How do you grip a site made mostly of loops, where greasy side chains sit among charges of both signs? That was the problem posed by this alkyl hydroperoxide reductase subunit C/thiol specific antioxidant domain-containing protein from Thermaceae. All structures and binding outcomes here came from computational prediction, and none was measured in an assay.

Target: MDLWEHLGFKRMLIVFEPDLNYLKRFQAHLLSLAERDWLVIVVLSPGSPLRLEGALRERVCVLVDHDGTLRLRYQAAPGTSYAVEKNGRVKQIWSSPPTPADILECSA

Starting antibody Fv: VH: QVQLVESGAEVKKPGSSVKVSCKASGGTFSKLRISWVRQAPGQGPEWMGGIIVRSRTTKYAPKFQGRVTITADDFAGTVYMELSSLRSEDTAMYYCAKDYYEEGRIYLDVWGKGTTVTVSS VL: QSVLTQPPSVSAAPGQKVTISCSGSSSNIGDNPVSWYQQLPGTAPKLLIYDNSKRASGIPDRFSGSKSGTSATLGITGLQTGDEADYYCGTLDDSSDGILVFGGGTKLTVL

Backbone model:
């Protein structure tokens, strides 16, 4: 899985190192986000214990930042999040993961 | 080194469909993004649509939405483009091309040789 | 009508230089990287320039690209008869939900 694989096809919410409770809150909103062409991408450190199951596993993309290149490029701490337009341009940055309402507001 | 080869030229009647294949070799098929581009005589290229092979996610230009279908076959290492309800205006050279998408940029870095589709009564 | 506008033709003698312009809008060239493609007679297009100004592998440095505002320019110096081809610019178009768009092409004749 490459971060840019869906460039031009999808909007991207890139979330660095979220916890499982955050992702569970997103689960009820996955269809609504998909209808607006959002792809949720979770970026994890190599030692992350996070494991996705069910609808989260099927609809959320997981990317492991093996060498720290993504975290360095994006100056990301745990919870740093990016909304990225289909053309690859950053529309919004959050220091902690946004709620589904924040995402829908960002796309309006 | 990815190489792309389209199927042979086709002559079709108006109202019919054409399905062009694009066989990929020399790389990892599942990592490919393939675009379809046509070029009518004397005209510039026109992007029709594309597919992300790994996820099967497709996207079509609005002009072709509803008439074009792009699919992939992992066993054959081949991407297909089917264009339905053909008209004389669909007479063109059809190319498959490999998207480059790494580093957050999109352009078409490998092109097939193209194949002619002629629509005439 | 092509979304991106190019002159239909340009010409110059061997050894001279030409530029080919590509005109668009803020929703395409203004916000997105430009690529250039060469199509020799009877062949498929080939990538020349990407990311506005970077040469594709194997492309000599007499080919150059630049972008300013909503316009892009392909430069070719030291013209050779083998440069006779059609040239196309391309980029993403944000107003069309991020599809690729191309210019109508410029035919270069080397006299």
């Amino acid at each position: 899985m490459d971060l840019w694989e869906h460039l031009g096809f999808k909007r991207m919410l890139i979330v660095f190192e979220p916890d499982l409770n955050y992702l569970k809150r997103f689960q009820a909103h996955l269809l609504s986000l998909a209808e607006r062409d959002w792809l949720v991408i979770v970026v994890l450190s190599p030692g992350s214990p996070l494991r996705l199951e069910g609808a989260l596993r099927e609809r959320v993309c997981v990317l492991v930042d093996h060498d720290g290149t993504l975290r360095l490029r994006y100056q990301a701490a745990p919870g740093t999040s990016y909304a990225v337009e289909k053309n690859g341009r950053v529309k919004q940055i959050w220091s902690s993961p946004p709620t589904p309402a924040d995402i829908l507001e960002c796309s309006a | 080194q990815v190489q792309l080869v389209e199927s042979g030229a086709e002559v079709k009647k108006p109202g019919s469909s054409v399905k062009v294949s694009c066989k990929a070799s020399g790389g990892t098929f599942s990592k490919l993004r393939i675009s379809w581009v046509r070029q009518a005589p004397g005209q510039g290229p026109e992007w029709m649509g594309g597919i992300i092979v790994r996820s099967r996610t497709t996207k079509y230009a609005p002009k072709f939405q509803g008439r074009v279908t792009i699919t992939a076959d992992d066993f054959a290492g081949t991407v297909y483009m089917e264009l339905s309800s053909l008209r004389s205006e669909d007479t063109a050279m059809y190319y498959c091309a490999k998207d480059y998408y790494e580093e957050g940029r999109i352009y078409l870095d490998v092109w097939g040789k193209g194949t002619t589709v002629t629509v005439s009564s | 009508q092509s979304v991106l506008t190019q002159p239909p033709s340009v010409s110059a003698a061997p050894g001279q230089k030409v530029t080919i312009s590509c005109s668009g809008s803020s929703s395409n060239i203004g916000d997105n990287p430009v690529s250039w493609y060469q199509q020799l007679p009877g062949t498929a297009p080939k990538l020349l320039i990407y990311d506005n100004s970077k040469r594709a592998s194997g492309i000599p440095d007499r080919f150059s690209g630049s972008k300013s505002g909503t316009s892009a320019t392909l430069g070719i110096t030291g013209l050779q008869t083998g440069d006779e081809a059609d040239y196309y610019c391309g980029t993403l178009d944000d107003s069309s939900d991020g599809i690729l768009v191309f210019g109508g092409g410029t035919k270069l004749t080397v006299l």

Numbering runs sequentially along each chain. Antibody residues are labelled heavy or light, and unlabelled residues are the target's. Initially, heavy R33 hydrogen-bonded to the backbone of E5 and L7, heavy CDR-H2 packed around F9, and the light chain met K86, N87 and R89. Each mutant was built on the best design so far and compared with it.

The first mutant combined heavy G104Q in CDR-H3 with light G98T in CDR-L3. The heavy glycine had grazed W4 and L7, and the light one G8. The pair was expected to strengthen the complex, and both swaps were kept. Heavy Q104 packed against G88 and R89, plausibly filling space that glycine could not. Light T98 made no steady contact, although neighboring light I99 settled onto G8 and F9.

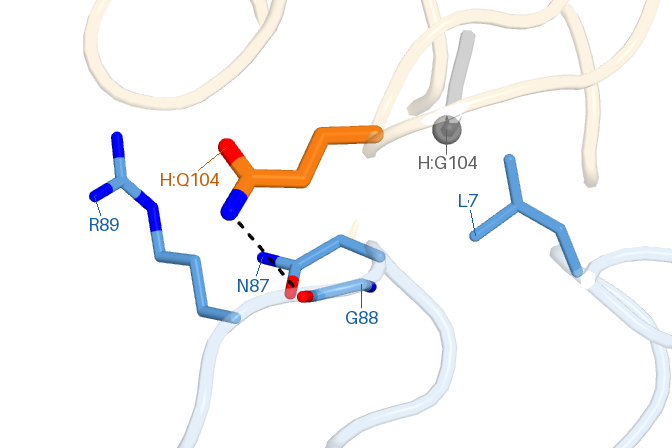
Heavy G104Q near target L7, N87, G88 and R89, with the old binder laid onto the new pose (old side chain gray, new orange, target blue). Throughout, dashed lines are the polar contacts of just the one model drawn; the text goes by what most predictions agree on, which may be fewer bonds.

Next came heavy G50L in CDR-H2 and heavy R105F in CDR-H3, replacing residues that brushed F9 and L7, respectively. The predicted effect on binding was strongly unfavorable. No reliable pose emerged, so crowding where the glycine had been is only a guess.

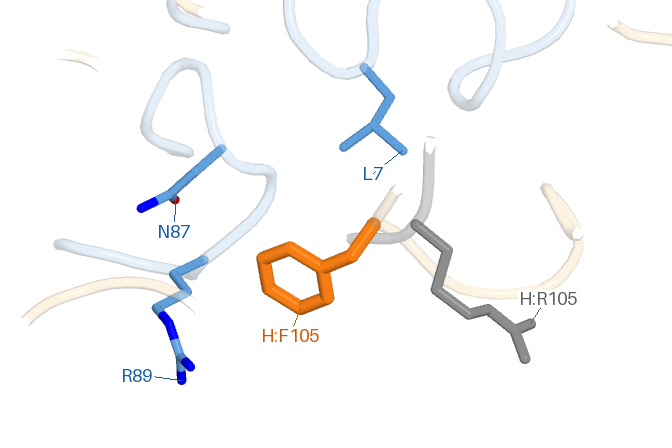
Heavy R105F with target L7, N87 and R89.

Heavy T57L, R105L and I106L followed. Heavy T57 had rested on H6, heavy R105 had grazed L7, and heavy I106 had packed against it. The modelled interface bound better, and all three were carried forward. Heavy L57 lay against F9 and K10, while the other two leucines only skimmed L7. Leucine suits an aromatic ring and a lysine's aliphatic stem, which may explain the gain, but heavy K59 also picked up a salt bridge with D37.

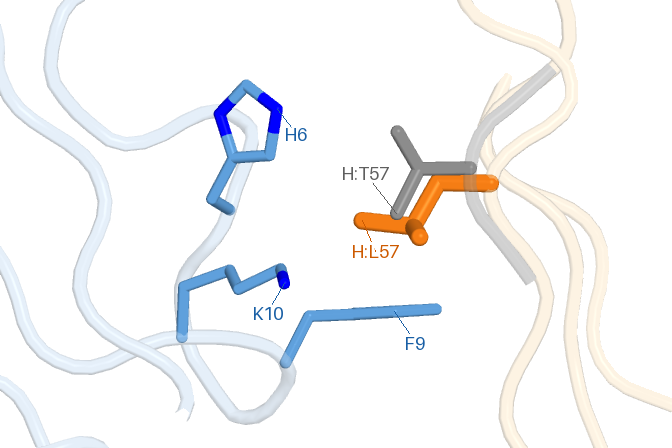
Heavy T57L with target H6, F9 and K10.

Heavy L105P was paired with light D31H in CDR-L1. The leucine had skimmed L7, and the aspartate had held R89 through a salt bridge and a backbone hydrogen bond. The change was predicted to hurt binding and was dropped. Light H31 hydrogen-bonded to E85, N87 and R89, but the salt bridge was gone and heavy Q104 left G88. Either the lost charge pairing or proline's constraint on CDR-H3 could have been responsible.

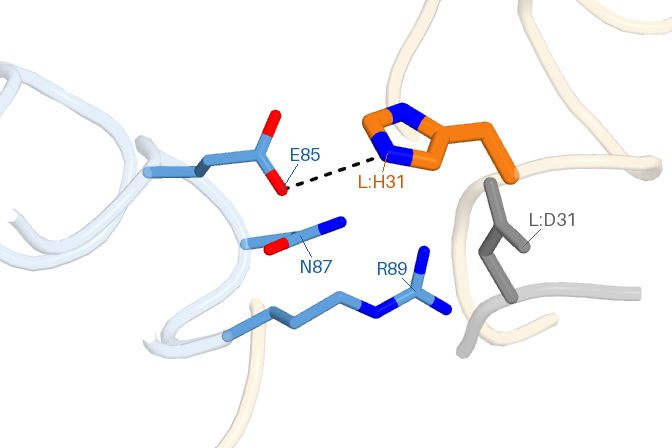
Light D31H with target E85, N87 and R89.

Heavy L106I restored the original residue at a position skimming L7, while light I99L altered one packed on G8 and F9. These were expected to leave the complex about as stable, and were not adopted. Heavy I106 regained its packing on L7, but light L99 held only G8, so the changes may have offset each other.

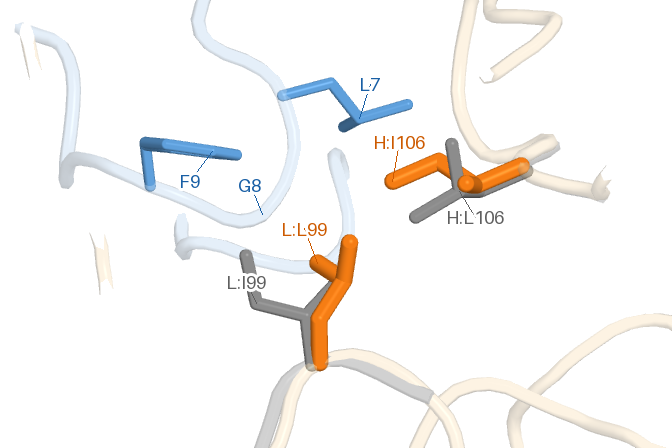
Light I99L and heavy L106I with target L7, G8 and F9.

In heavy S55T with light D94L, the serine had been at the fringe of H6, and the aspartate had packed on and hydrogen-bonded to N87. The computed call was neutral, so the best design so far stood. Heavy T55 stayed peripheral, and light L94 traded the hydrogen bond for packing on K86 as well as N87, perhaps an even exchange. Heavy E103 also lost a salt bridge with R73.

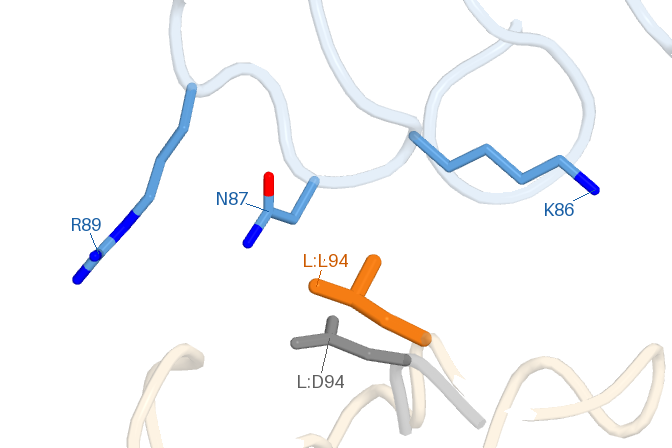
Light D94L with target K86, N87 and R89.

Heavy S55R and L106F enlarged two residues in marginal contact with H6 and L7, respectively. The modelled interface bound about the same, and neither was retained. Heavy R55 formed a salt bridge with E5, while heavy F106 still only grazed L7. An extra charge pair at an exposed edge may be worth little, since water competes for both partners.

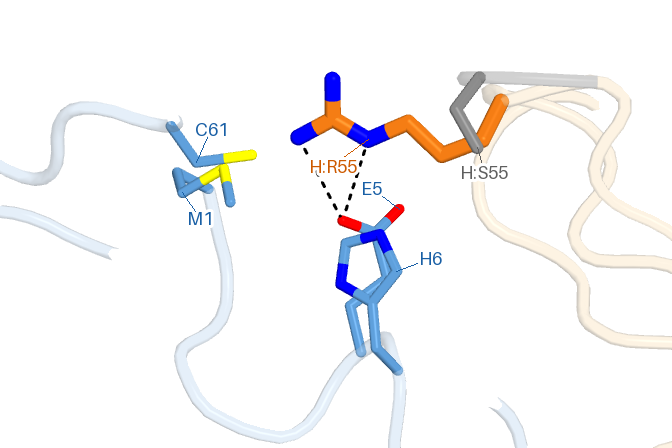
Heavy S55R with target M1, E5, H6 and C61.

Heavy R56G in CDR-H2 and light S96L in CDR-L3 replaced residues with no steady target contact. The change was predicted to help binding, and both swaps joined the best design so far. Neither new residue made steady contact either. Heavy K59 moved its hydrogen bond from the F9 backbone to that of G8, light D97 paired with K86, and light T98 packed on K86. The preceding mutant had shown those same shifts without benefit, so the contacts did not explain this result.

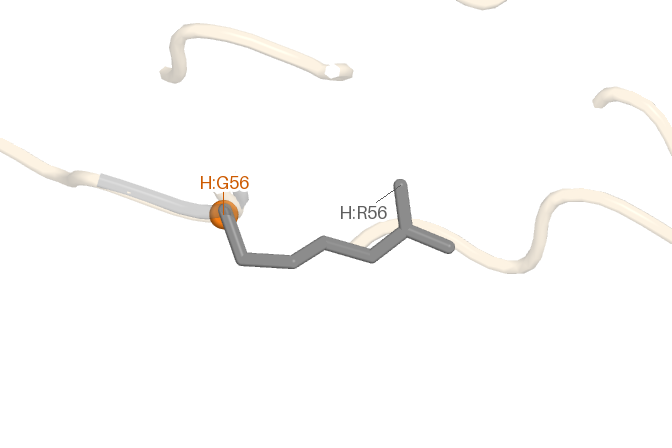
Heavy R56G, with no target residue close enough to draw.

Heavy G50F, L57E and K59W all changed residues around F9. The glycine had brushed it, the leucine had packed on it and K10, and the lysine had packed on it while bonding to the G8 backbone. The trio was expected to weaken the complex greatly and was discarded. Both new aromatics reached F9, but heavy R33 lost its packing there and the bond to G8 vanished. Heavy E57 hydrogen-bonded to H6 but sat near the like-charged E5. Crowding and repulsion probably outweighed the new contacts.

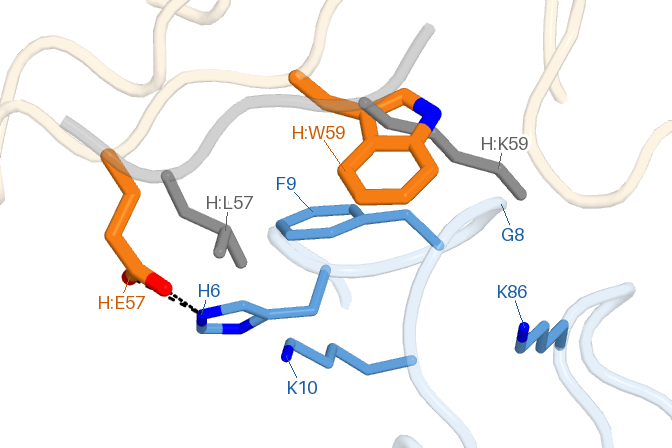
Heavy L57E and K59W with target H6, G8, F9, K10 and K86.

Heavy I52D and E103P were tried together. The isoleucine had packed against E5, H6 and F9, while the glutamate had lain on W4 and formed a salt bridge with R73. The predicted call was strongly unfavorable, with no trustworthy pose. A carboxylate beside E5 and F9 would be a poor chemical match, though proline could also have distorted CDR-H3.

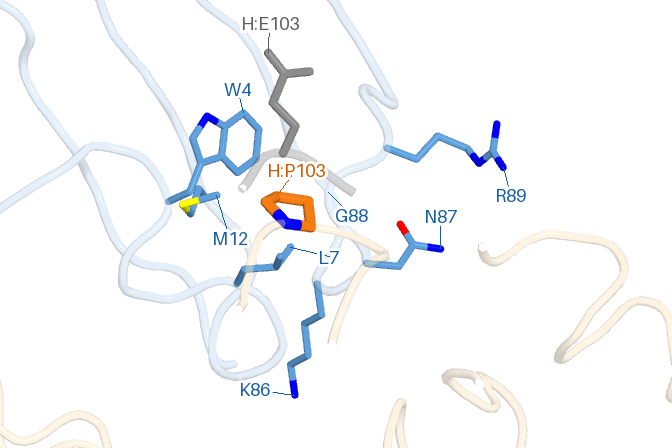
Heavy E103P laid onto the earlier design's pose, with target W4, L7, M12 and K86 through R89.

Another mutant joined heavy G50F and I52R, at the glycine bordering F9 and the isoleucine contacting E5, H6 and F9. The modelled interface bound far worse. Heavy R52 reached D2 for a salt bridge and still packed on E5, but left H6 and F9. Heavy F50 merely grazed L7, and heavy R33 again came off F9. A salt bridge apparently could not make up for the disrupted packing.

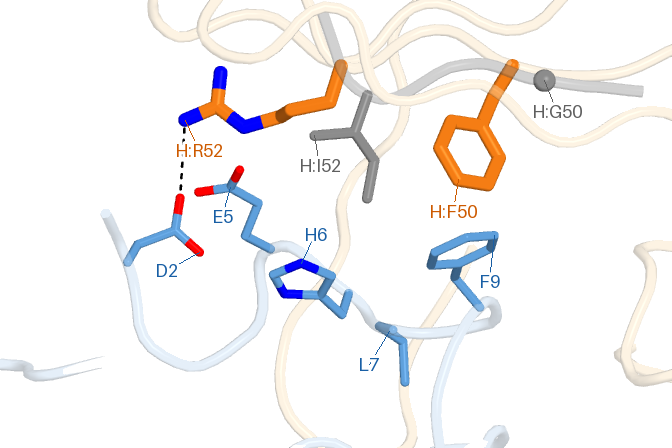
Heavy I52R and G50F with target D2, E5, H6, L7 and F9.

Heavy E103I and Q104L put hydrophobic residues in place of the glutamate contacting W4 and R73 and the glutamine lying on G88 and R89. The change was predicted to hurt binding and was set aside. Both new side chains kept the old packing, but R73 lost its salt bridges to both heavy 103 and neighboring heavy E102. Leaving that arginine without either partner was a likely cost.

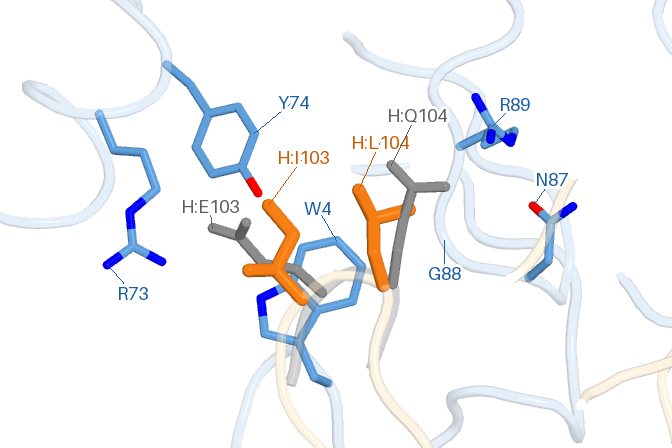
Heavy E103I and Q104L with target W4, R73, Y74, N87, G88 and R89.

Heavy R54N and Y101H shortened an arginine that touched M1 and paired with E5, and a tyrosine that covered W4, E5 and L7. They were expected to leave the complex essentially unchanged, and were not kept. Heavy N54 hydrogen-bonded to E5, and heavy H101 retained only L7. New packing by heavy E102 on W4 and heavy L106 on L7 may have compensated.

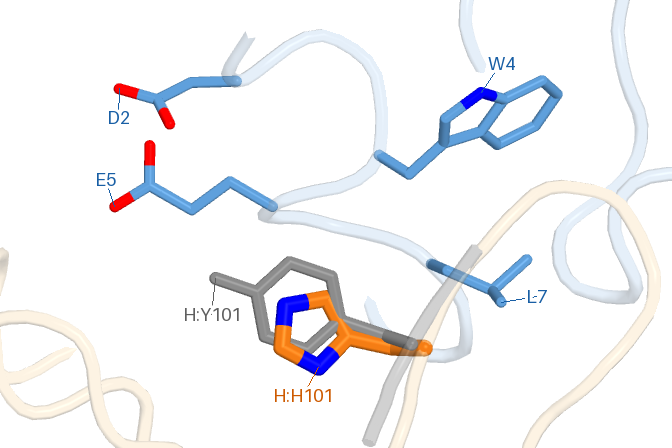
Heavy Y101H with target D2, W4, E5 and L7.

Heavy I52W and E103F introduced aromatics for the isoleucine against E5, H6 and F9 and the glutamate against W4 and R73. The computed call was strongly unfavorable, and the complex could not be placed with confidence. Tryptophan may have been too large, and phenylalanine could not supply a charge for R73, but the two effects could not be separated.

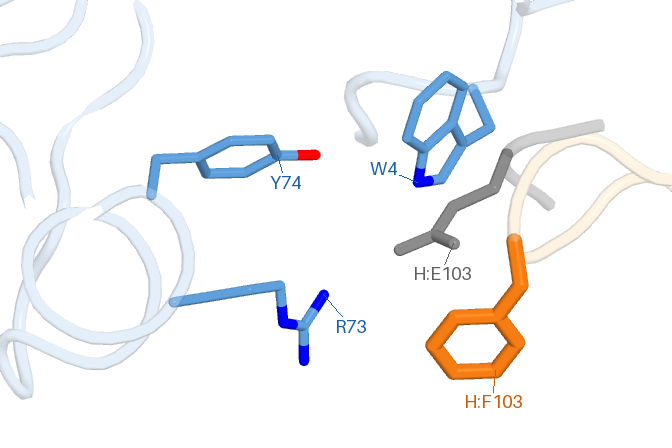
Heavy E103F with target W4, R73 and Y74.

Heavy T58S, at a residue just touching F9, was combined with light D94L, at the aspartate bonded to N87. The modelled interface bound worse. Heavy S58 remained marginal, and light L94 packed on E85 and N87 without the hydrogen bond. Heavy E102 lost R73 and came near the like-charged D2. Since light D94L had appeared in a neutral mutant earlier, the serine or the changed background may have mattered.

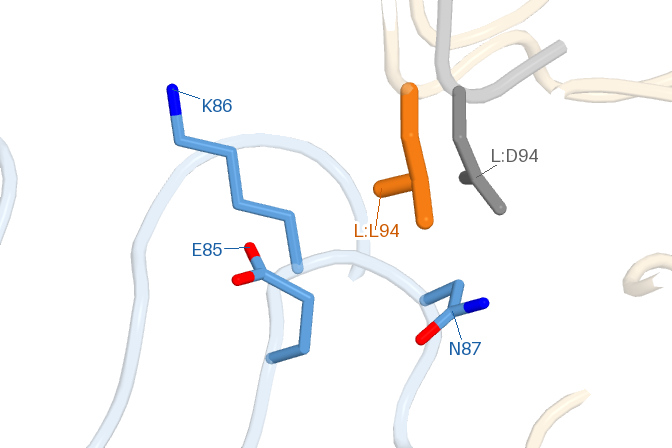
Light D94L with target E85, K86 and N87.

The overall best design carried heavy R56G, T57L, G104Q, R105L and I106L, plus light S96L and G98T. It had a confidently modelled interface and was predicted to bind far better than the start.

Final design: VH: QVQLVESGAEVKKPGSSVKVSCKASGGTFSKLRISWVRQAPGQGPEWMGGIIVRSGLTKYAPKFQGRVTITADDFAGTVYMELSSLRSEDTAMYYCAKDYYEEQLLYLDVWGKGTTVTVSS VL: QSVLTQPPSVSAAPGQKVTISCSGSSSNIGDNPVSWYQQLPGTAPKLLIYDNSKRASGIPDRFSGSKSGTSATLGITGLQTGDEADYYCGTLDDSLDTILVFGGGTKLTVL

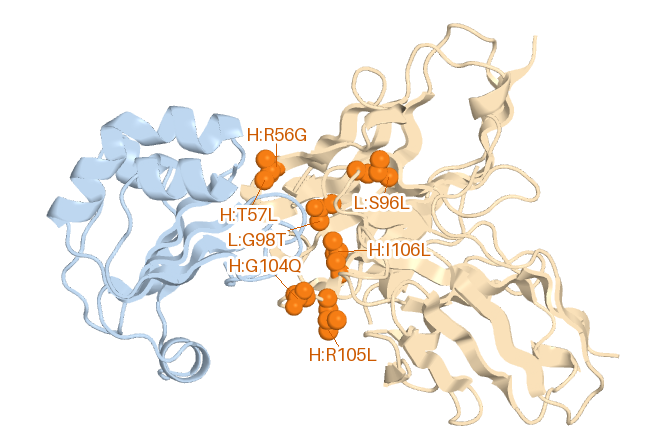
The final complex, with the target pale blue, the binder pale orange and side chains that differ from the start as orange spheres.

For this target, the predictions favored snug aliphatic packing around F9, from heavy I52 and L57, with glycine at heavy 50 and backbone hydrogen bonds from heavy R33 and K59. They favored acidic heavy E102 and E103 facing R73, and glutamine at heavy 104 against G88 and R89. On the light chain, the favored design held R89 with light D31, N87 with polar light N32 and D94, and K86 with acidic light D97. Heavy 54, 55, 101 and 106 looked more tolerant.

The predictions argued against bulk at heavy 50, charged or oversized residues at heavy 52, and losing the acid at heavy 103. Those swaps always came with others, so individual blame remains uncertain. Extra salt bridges and aromatic contacts brought no predicted gain when they came with disrupted packing around F9.